Student: The target is a cytidylyltransferase domain-containing protein from Vibrionaceae: MNVQGDEPLIPPSLISQVINFATDNSQYPITTAVTPINNLGDCNNPNVVKAILGLDGRTLYFTRSASPFNRDNPTDISLSYRHIGIYTYRVNVLSKFCSYPEAPLEKYEKLEQLRALSNGIVIGSCIYHGELPHGVDTYEDYQIIKNKMEC

The starting design is a 68-residue minibinder: SKEEYMKRVKKKVKEAVAAMKEKDEDDPYILYHILYYLANSKDEEFREFYQELKKYLRENGVEVPDFQ

Here is the predicted structure of the unmutated complex.
């Protein structure tokens, strides 16, 4: 919720970064953004969604558990990223996404984007380092997409 | 300012459409959440901006959901 009483504005730099990432990386039919987690409290907080990244921005998984785990140094969170729930979709991929039934992992985590990963749809994540207003980072409103799309 | 914000968003949307056409892609991208926020804003200028963006996208062959 916006502390200032104004509706949160998605930063134009975040919008441009996600769009540019999508147009520059056609292998990702869905793109989104993440931001580094810099404290253990957020990493351990199940209301903060962690994104686990592979190489070149490929997203391997999203989870509410503290992840990834550094076996040599369990307090090392340098690879922990917070998911920012803003997406681009290819239109025909969004139609496919809406046609799939709820996936078991999606139900477990309460993370609708896991339906995409569960069905082999690749999601790319760019790393956003700019300022993020309160409220922009909080909601995976996939159910809003499903309910508002005529799928 | 709101006017500057809307100009920057419109510019980025136009650039995305142009990039899709340049790559000969017939499967454009949609930035669903910005459209959702504008469509449901308490601010009339932002709701009008959503209508403007929706019209532009549809004129360029991009599907846009109705948020009602």
């Amino acid at each position: 919720m916006n502390v200032q009483g104004d509706e949160p504005l998605i930063p134009p730099s975040l919008i441009s970064q996600v769009i540019n990432f999508a147009t520059d990386n056609s292998q990702y039919p869905i793109t989104t953004a993440v931001t580094p987690i810099n404290n253990l409290g957020d990493c351990n907080n199940p209301n903060v969604v962690k994104a686990i990244l592979g190489l070149d921005g490929r997203t391997l998984y999203f989870t509410r558990s503290a992840s990834p785990f550094n076996r040599d140094n369990p307090t090392d969170i340098s690879l922990s990223y917070r998911h920012i729930g803003i997406y681009t979709y290819r239109v025909n991929v969004l139609s496919k996404f809406c046609s799939y039934p709820e996936a078991p992992l999606e139900k477990y985590e309460k993370l609708e984007q896991l339906r995409a990963l569960s069905n082999g749809i690749v999601i790319g994540s760019c790393i956003y380092h700019g300022e993020l207003p309160h409220g922009v980072d909080t909601y995976e409103d996939y159910q809003i997409i499903k309910n508002k799309m005529e799928c | 300012s709101k006017e500057e914000y809307m100009k920057r968003v419109k510019k980025k949307v136009k650039e995305a459409v142009a990039a899709m056409k340049e790559k000969d892609e017939d499967d454009p991208y949609i930035l669903y959440h910005i459209l959702y926020y504008l469509a449901n804003s308490k601010d009339e200028e932002f709701r009008e901006f959503y209508q403007e963006l929706k019209k532009y996208l549809r004129e360029n062959g991009v599907e846009v959901p109705d948020f009602q």

Tutor: Every structure and binding effect here is predicted by computation, not measured.

Student: After E63A, in a binder loop, does the binder hold the target more or less avidly?

Tutor: The starting design, our reference, has no reliable pose, so its contacts are unknown. Predicted binding looks unchanged, and the reference stays. A63 rests against target V91, evidently to little effect.

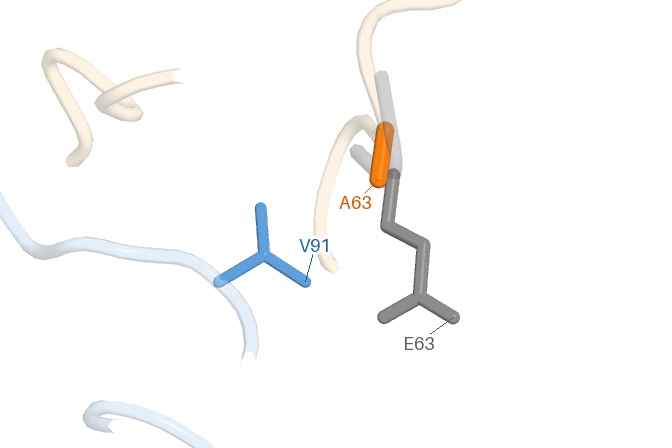
E63A beside target V91, with the old side chain gray, the new one orange and target residues blue. These views use one predicted model apiece and draw its polar contacts as dashes; the text goes by what most predictions agree on, which may be fewer bonds.

Student: If Y5F in helix 1, K23L in a loop and Y32E in helix 2 were the only differences, would binding stay the same?

Tutor: No, it is predicted to decrease. Neither design can be placed on the target with confidence, so contacts cannot explain the loss.

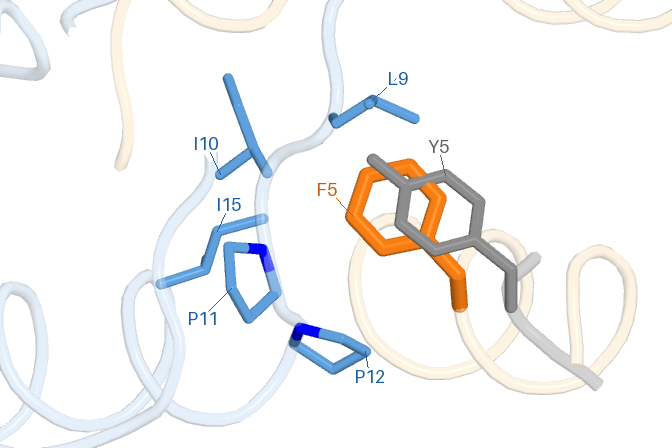
Y5F with target L9, I10, P11, P12 and I15.

Student: How do K23P and, in helix 2, I34T affect the thermodynamic favourability of binding?

Tutor: It goes down in the prediction, with the pose still unresolved. Proline restricts the backbone and threonine is more polar than isoleucine, but either explanation is a guess.

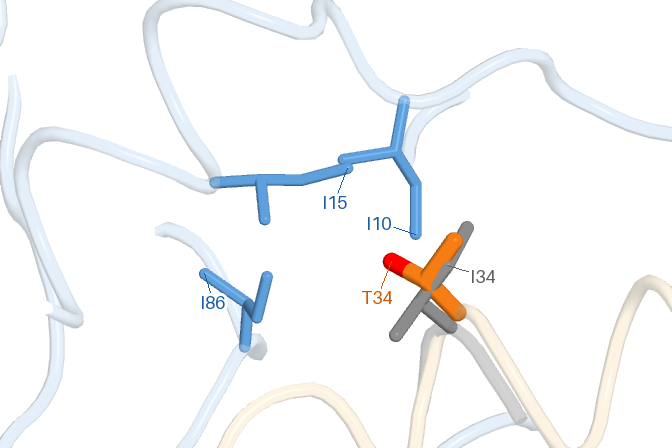
I34T with target I10, I15 and I86.

Student: R8I with A16G, both in helix 1: good idea or bad idea for binding?

Tutor: Neither, really. Modelled binding holds steady, so neither is kept. I8 meets target P12 and G16 grazes target I19, without a net benefit.

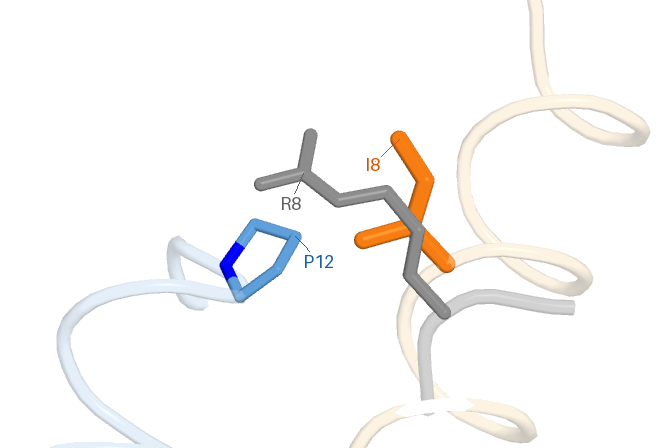
R8I with target P12.

Student: True or false: D66E and F67A, in the binder's tail, strengthen binding.

Tutor: False; computed binding is essentially unchanged. There are no dependable contacts to interpret before or after.

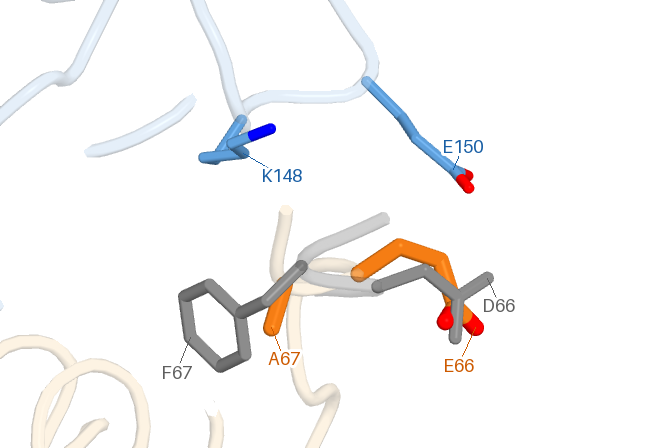
D66E and F67A with target K148 and E150.

Student: After Y5F with the loop mutation P65A, is binding more or less avid?

Tutor: Less avid, the prediction suggests, and the placement remains uncertain. Both designs containing Y5F fare worse, which hints that the hydroxyl matters, but neither isolates it.

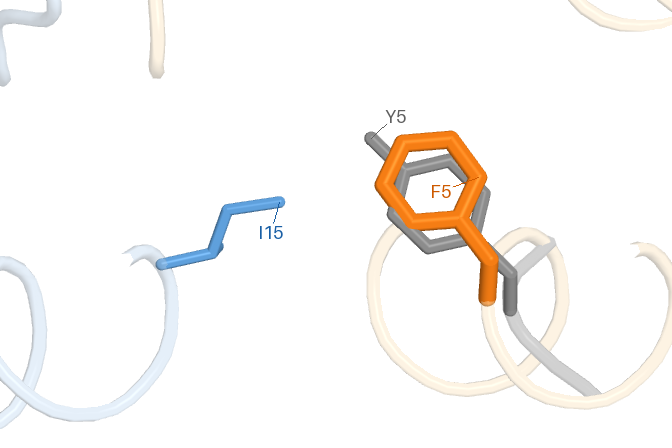
Y5F with target I15, the old binder laid onto the new pose.

Student: If V9I in helix 1 were the only difference, would binding remain the same?

Tutor: Yes, it is expected to. One extra carbon leaves the binder without a settled position.

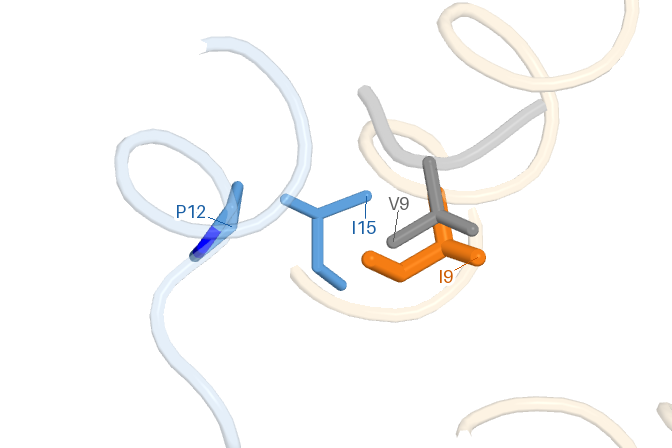
V9I with target P12 and I15.

Student: How does F67Q affect the favourability of binding?

Tutor: It is unaffected in the model, and the pose stays doubtful. Both alanine and glutamine are tolerated here, so the ring probably contributes little to this reference.

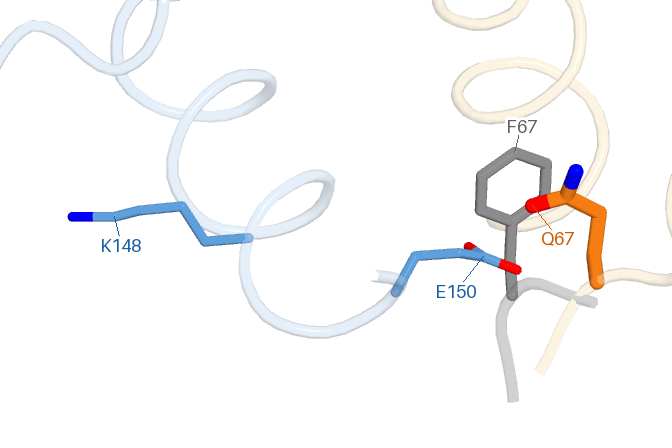
F67Q with target K148 and E150.

Student: Is E25S, in a loop, a good or bad idea?

Tutor: Neither; predicted binding holds steady. Removing this charge yields no trustworthy pose, and the starting design remains the reference.

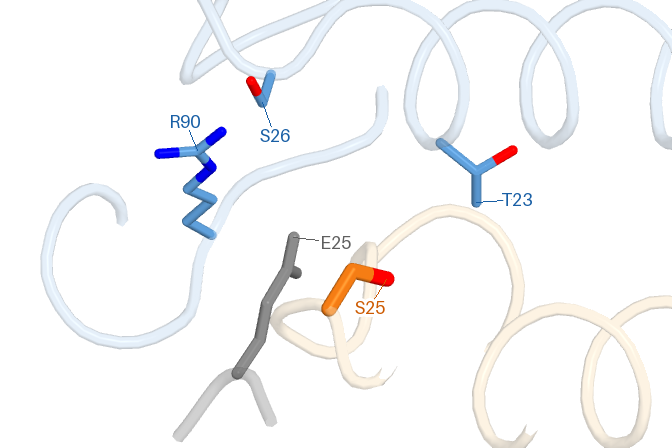
E25S with target T23, S26 and R90.

Student: True or false: I30V and Y37R, both in helix 2, strengthen binding.

Tutor: True, predicted binding improves, and this becomes the reference. V30 makes a backbone-to-backbone hydrogen bond with target Y89. R37 hydrogen-bonds to the backbone of target P8, lies against target I10 and forms a salt bridge with target D141. Arginine plausibly suits this spot because its long, positive side chain reaches both backbone oxygens and an acid, though the two mutations share the credit.

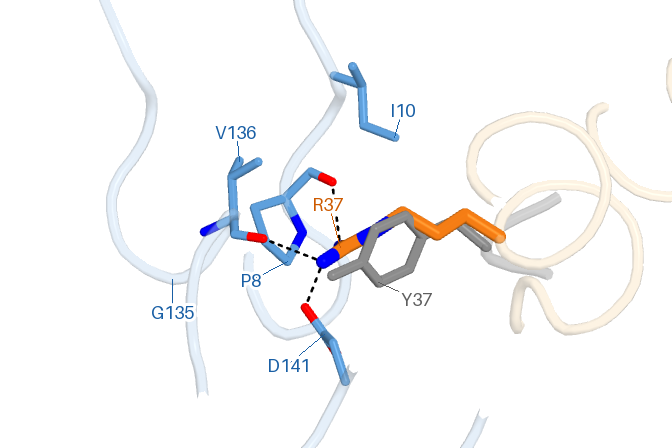
Y37R with target P8, I10, G135, V136 and D141.

Student: R37W replaces that arginine, L31I changes a helix 2 residue touching target I19 and T88, and K42F changes a loop residue brushing target E7. Is binding more or less avid?

Tutor: Less avid, by the prediction, so all three are dropped. The binder no longer has a well-defined pose. Tryptophan cannot make arginine's salt bridge, a likely cost, but the other mutations may also hurt.

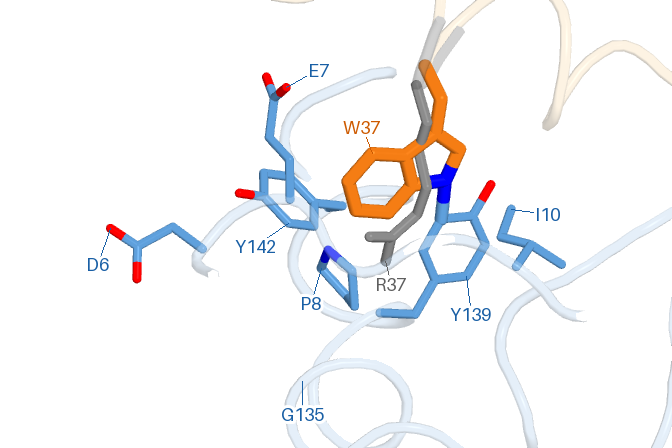
R37W with target residues including E7, P8, I10 and G135.

Student: Binder A19, in helix 1, skims target T23. In helix 2, Y29 contacts target A22, T88 and R90, hydrogen-bonding to R90 and the A22 backbone. H33 bonds to the backbone of target G85 and touches target I86 and I145. With only A19R, Y29F and H33Q changed, would binding stay the same?

Tutor: No, it is predicted to increase, making this the reference. R19 still only skims target T23. F29 gives up the tyrosine's hydrogen bonds and leans on target Y89, while binder D27 loses target N92. Q33 stays against target I86 and bonds to the backbones of both target G85 and Y87. Aromatic packing and the glutamine's hydrogen bonds may outweigh the losses, although their effects cannot be separated.

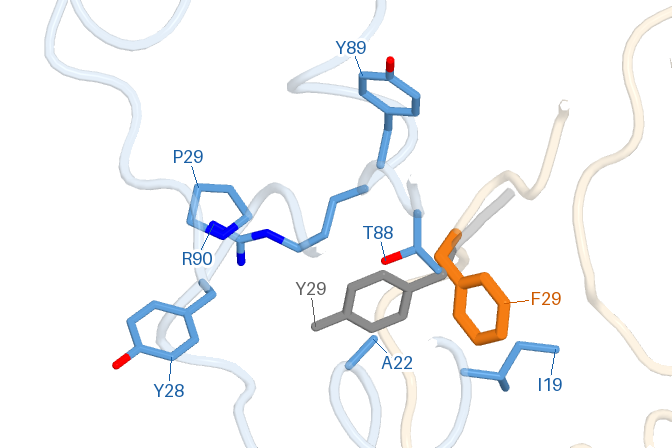
Y29F with target residues including A22, T88, Y89 and R90.

Student: In this reference, R19 lightly touches target T23, V30 just reaches target Y87 and T88, and R37 holds target P8 and I10. How does reverting them, with R19A, V30I and R37Y, affect favourability?

Tutor: It goes down in the model, so the reference stands. The pose shifts, and A19 has no lasting contact. I30 bonds to the backbone of target Y89 and touches target V91, while Y37 keeps the bond to target P8 and meets target E7. F29 gains target A22 and R90, but Q33 loses its bond to target G85. Losing the positive charge at 37 may matter, as with tryptophan.

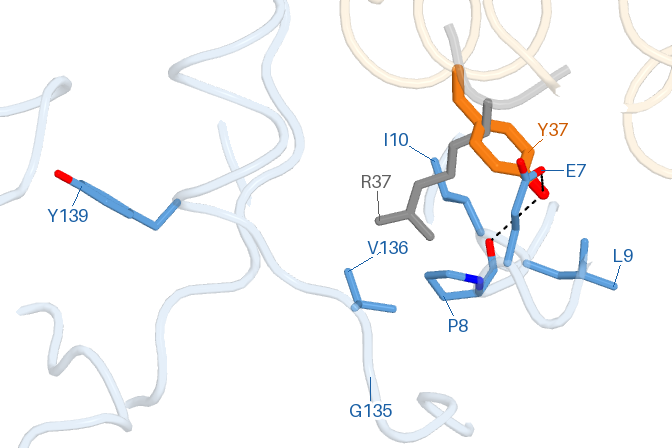
R37Y with target residues including E7, P8, L9 and I10.

Student: Y32 has no steady partner, and F46, in helix 3, sits against target E7 and L9. Y32L with F46Y: good idea or bad?

Tutor: Bad idea; predicted binding drops. L32 reaches target Y89, and Y46 keeps target L9 but loses E7. R19 gains a hydrogen bond to target N20, and F29 meets target R90. These contacts do not readily explain the decline.

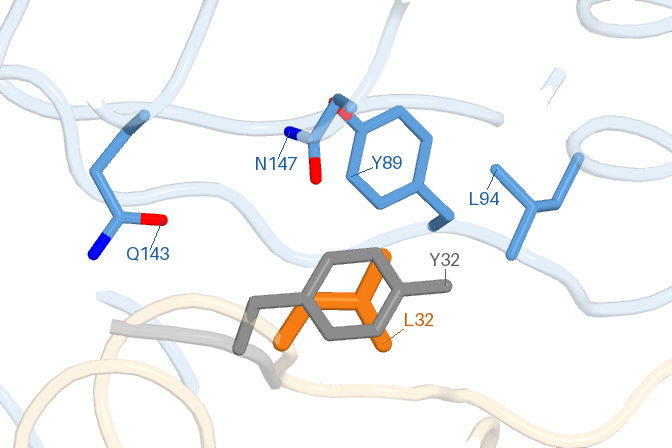
Y32L with target Y89, L94, Q143 and N147.

Student: True or false: P28L and F67N, at loop positions with no persistent target contact, strengthen binding.

Tutor: False; modelled binding gets weaker. The binder shifts, L28 still finds no partner, and N67 only grazes target K148. Proline's rigidity may help position the start of helix 2, but this pair does not establish that.

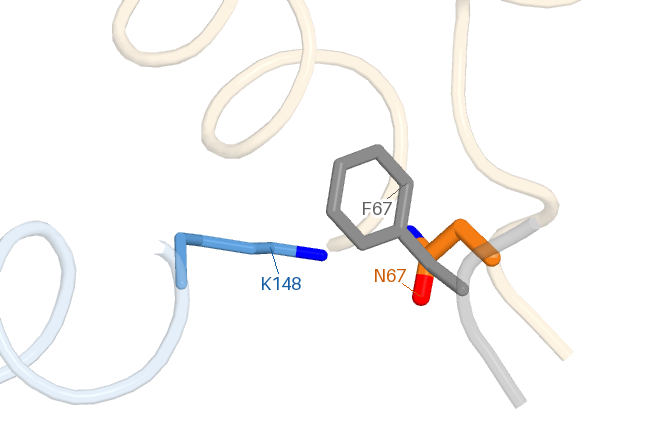
F67N with target K148, the old binder laid onto the new pose.

Student: K12, in helix 1, lies against target P12 and S16, F29 touches target Y89, and loop residue D43 has no steady contact. After K12Q, F29Y and D43S, is binding more or less avid?

Tutor: Less avid, it seems from the prediction, and the reference is unchanged. Q12 keeps target S16 but loses P12, and S43 brushes target D6. Y29 leaves target Y89 for A22, T88 and R90, and bonds to the backbone of target Y28. The hydroxyl may draw the ring away from a better site, though lost packing at position 12 could also be responsible.

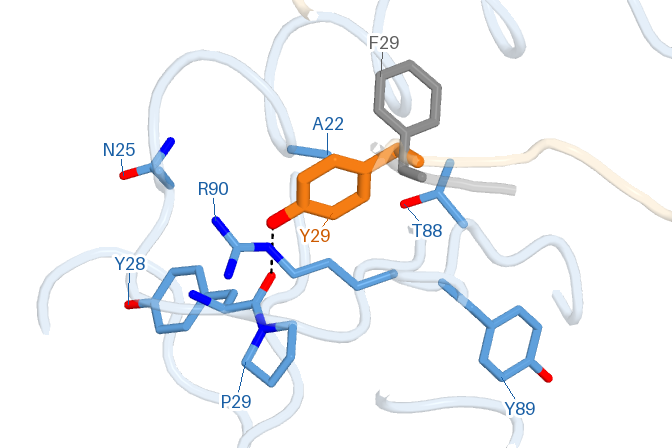
F29Y with target residues including A22, Y28, T88, Y89 and R90.

Student: V30 has only glancing contact with target Y87 and T88, and loop residue S41 has none that lasts. If V30M and S41A were the only differences, would binding remain the same?

Tutor: No, it is expected to decrease, so neither is kept. M30 makes a backbone bond with target Y89, A41 grazes target E7 and R19 bonds to target N20, but Q33 loses its bond to target G85. That bond also disappears in the design with V30I, so side chains larger than valine may displace helix 2.

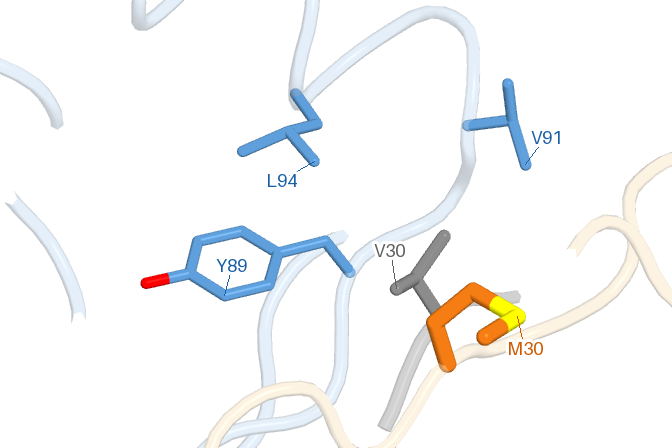
V30M with target Y89, V91 and L94.

Student: How is favourability affected by K12I alone, replacing the lysine against target P12 and S16?

Tutor: It goes up greatly in the prediction, and this becomes the reference. I12 keeps both contacts and adds target I15. Binder K23 gains a bond to the backbone of target T23, and F29 gains target A22 and P29. Here one mutation earns the credit. Target P12 and I15 offer a nonpolar patch, which isoleucine probably covers better than charged lysine or polar glutamine.

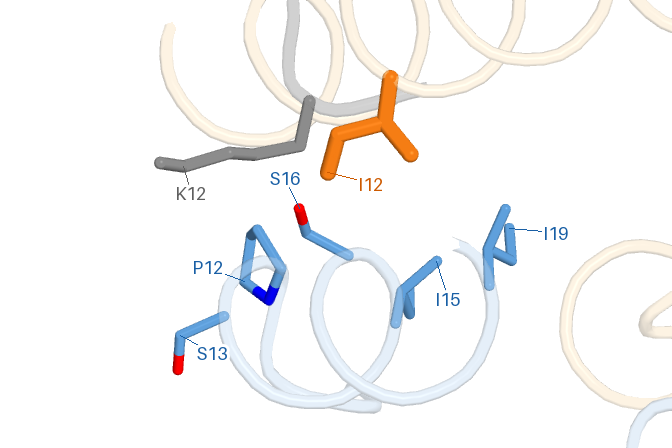
K12I with target P12, S13, I15, S16 and I19.

Student: In helix 2, I34 rests on target I10 and I15, while N40 has no steady partner. I34A with N40Q: good idea or bad?

Tutor: Good idea; predicted affinity rises, and both are kept. A34 touches only target I15, Q40 remains unengaged, and the pose shifts. Binder V9 meets target P12, and binder E25 and D27 pair their backbones with target V91 and Y89, respectively. R19 loses a salt bridge to target D24, K23 its bond to target T23, and D27 its contact with target R90.

A small, helix-friendly alanine may let the binder settle against the target's strand. The earlier design with polar, branched threonine here fares worse, but neither mutation is tested alone.

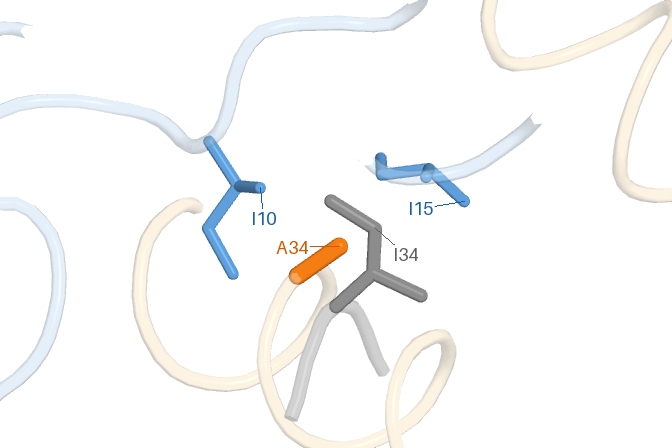
I34A with target I10 and I15.

Student: Which design is best overall?

Tutor: That last one, with a confidently modelled interface and far better predicted binding than the start. It carries K12I, A19R, Y29F, I30V, H33Q, I34A, Y37R and N40Q: SKEEYMKRVKKIVKEAVARMKEKDEDDPFVLYQALYRLAQSKDEEFREFYQELKKYLRENGVEVPDFQ

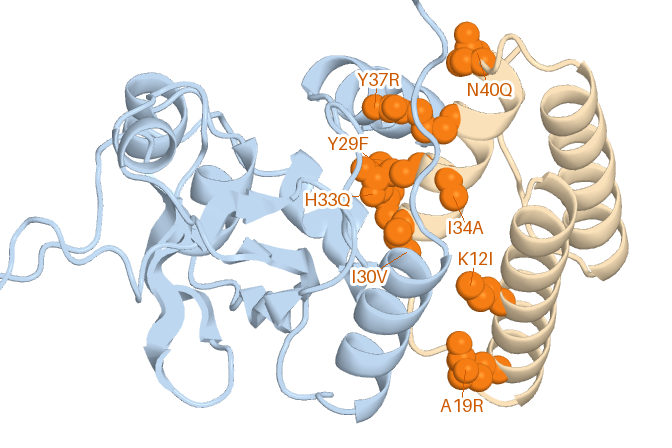
The final complex, with the target pale blue, the binder pale orange and side chains that differ from the start as orange spheres.

Student: So what does this target want from a binder?

Tutor: The predictions most clearly favor a nonpolar side chain at binder position 12, where isoleucine covers target P12 and I15. Nearby, binder Y5, L38 and F46 gather around target L9, and Y5 bonds to the backbone of target I10.

The other preferences come from grouped mutations and are less certain. The predictions favor phenylalanine at 29, nestled among target Y87, Y89, L94, Y142, I145 and M149, and compact nonpolar residues at 30 and 34, against target I15. They favor glutamine at 33, bonding to the backbones of target G85 and Y87. At 37 they favor arginine, which forms salt bridges with target E7 and D141 and bonds to the backbones of target P8, G135 and V136. The binder's own backbone, at 25, 27, 29 and 30, pairs with target V91, Y89 and Y87.

They disfavor designs with aromatic residues at 37, anything tried that is larger than valine at 30, tyrosine at 29 or a polar residue at 12.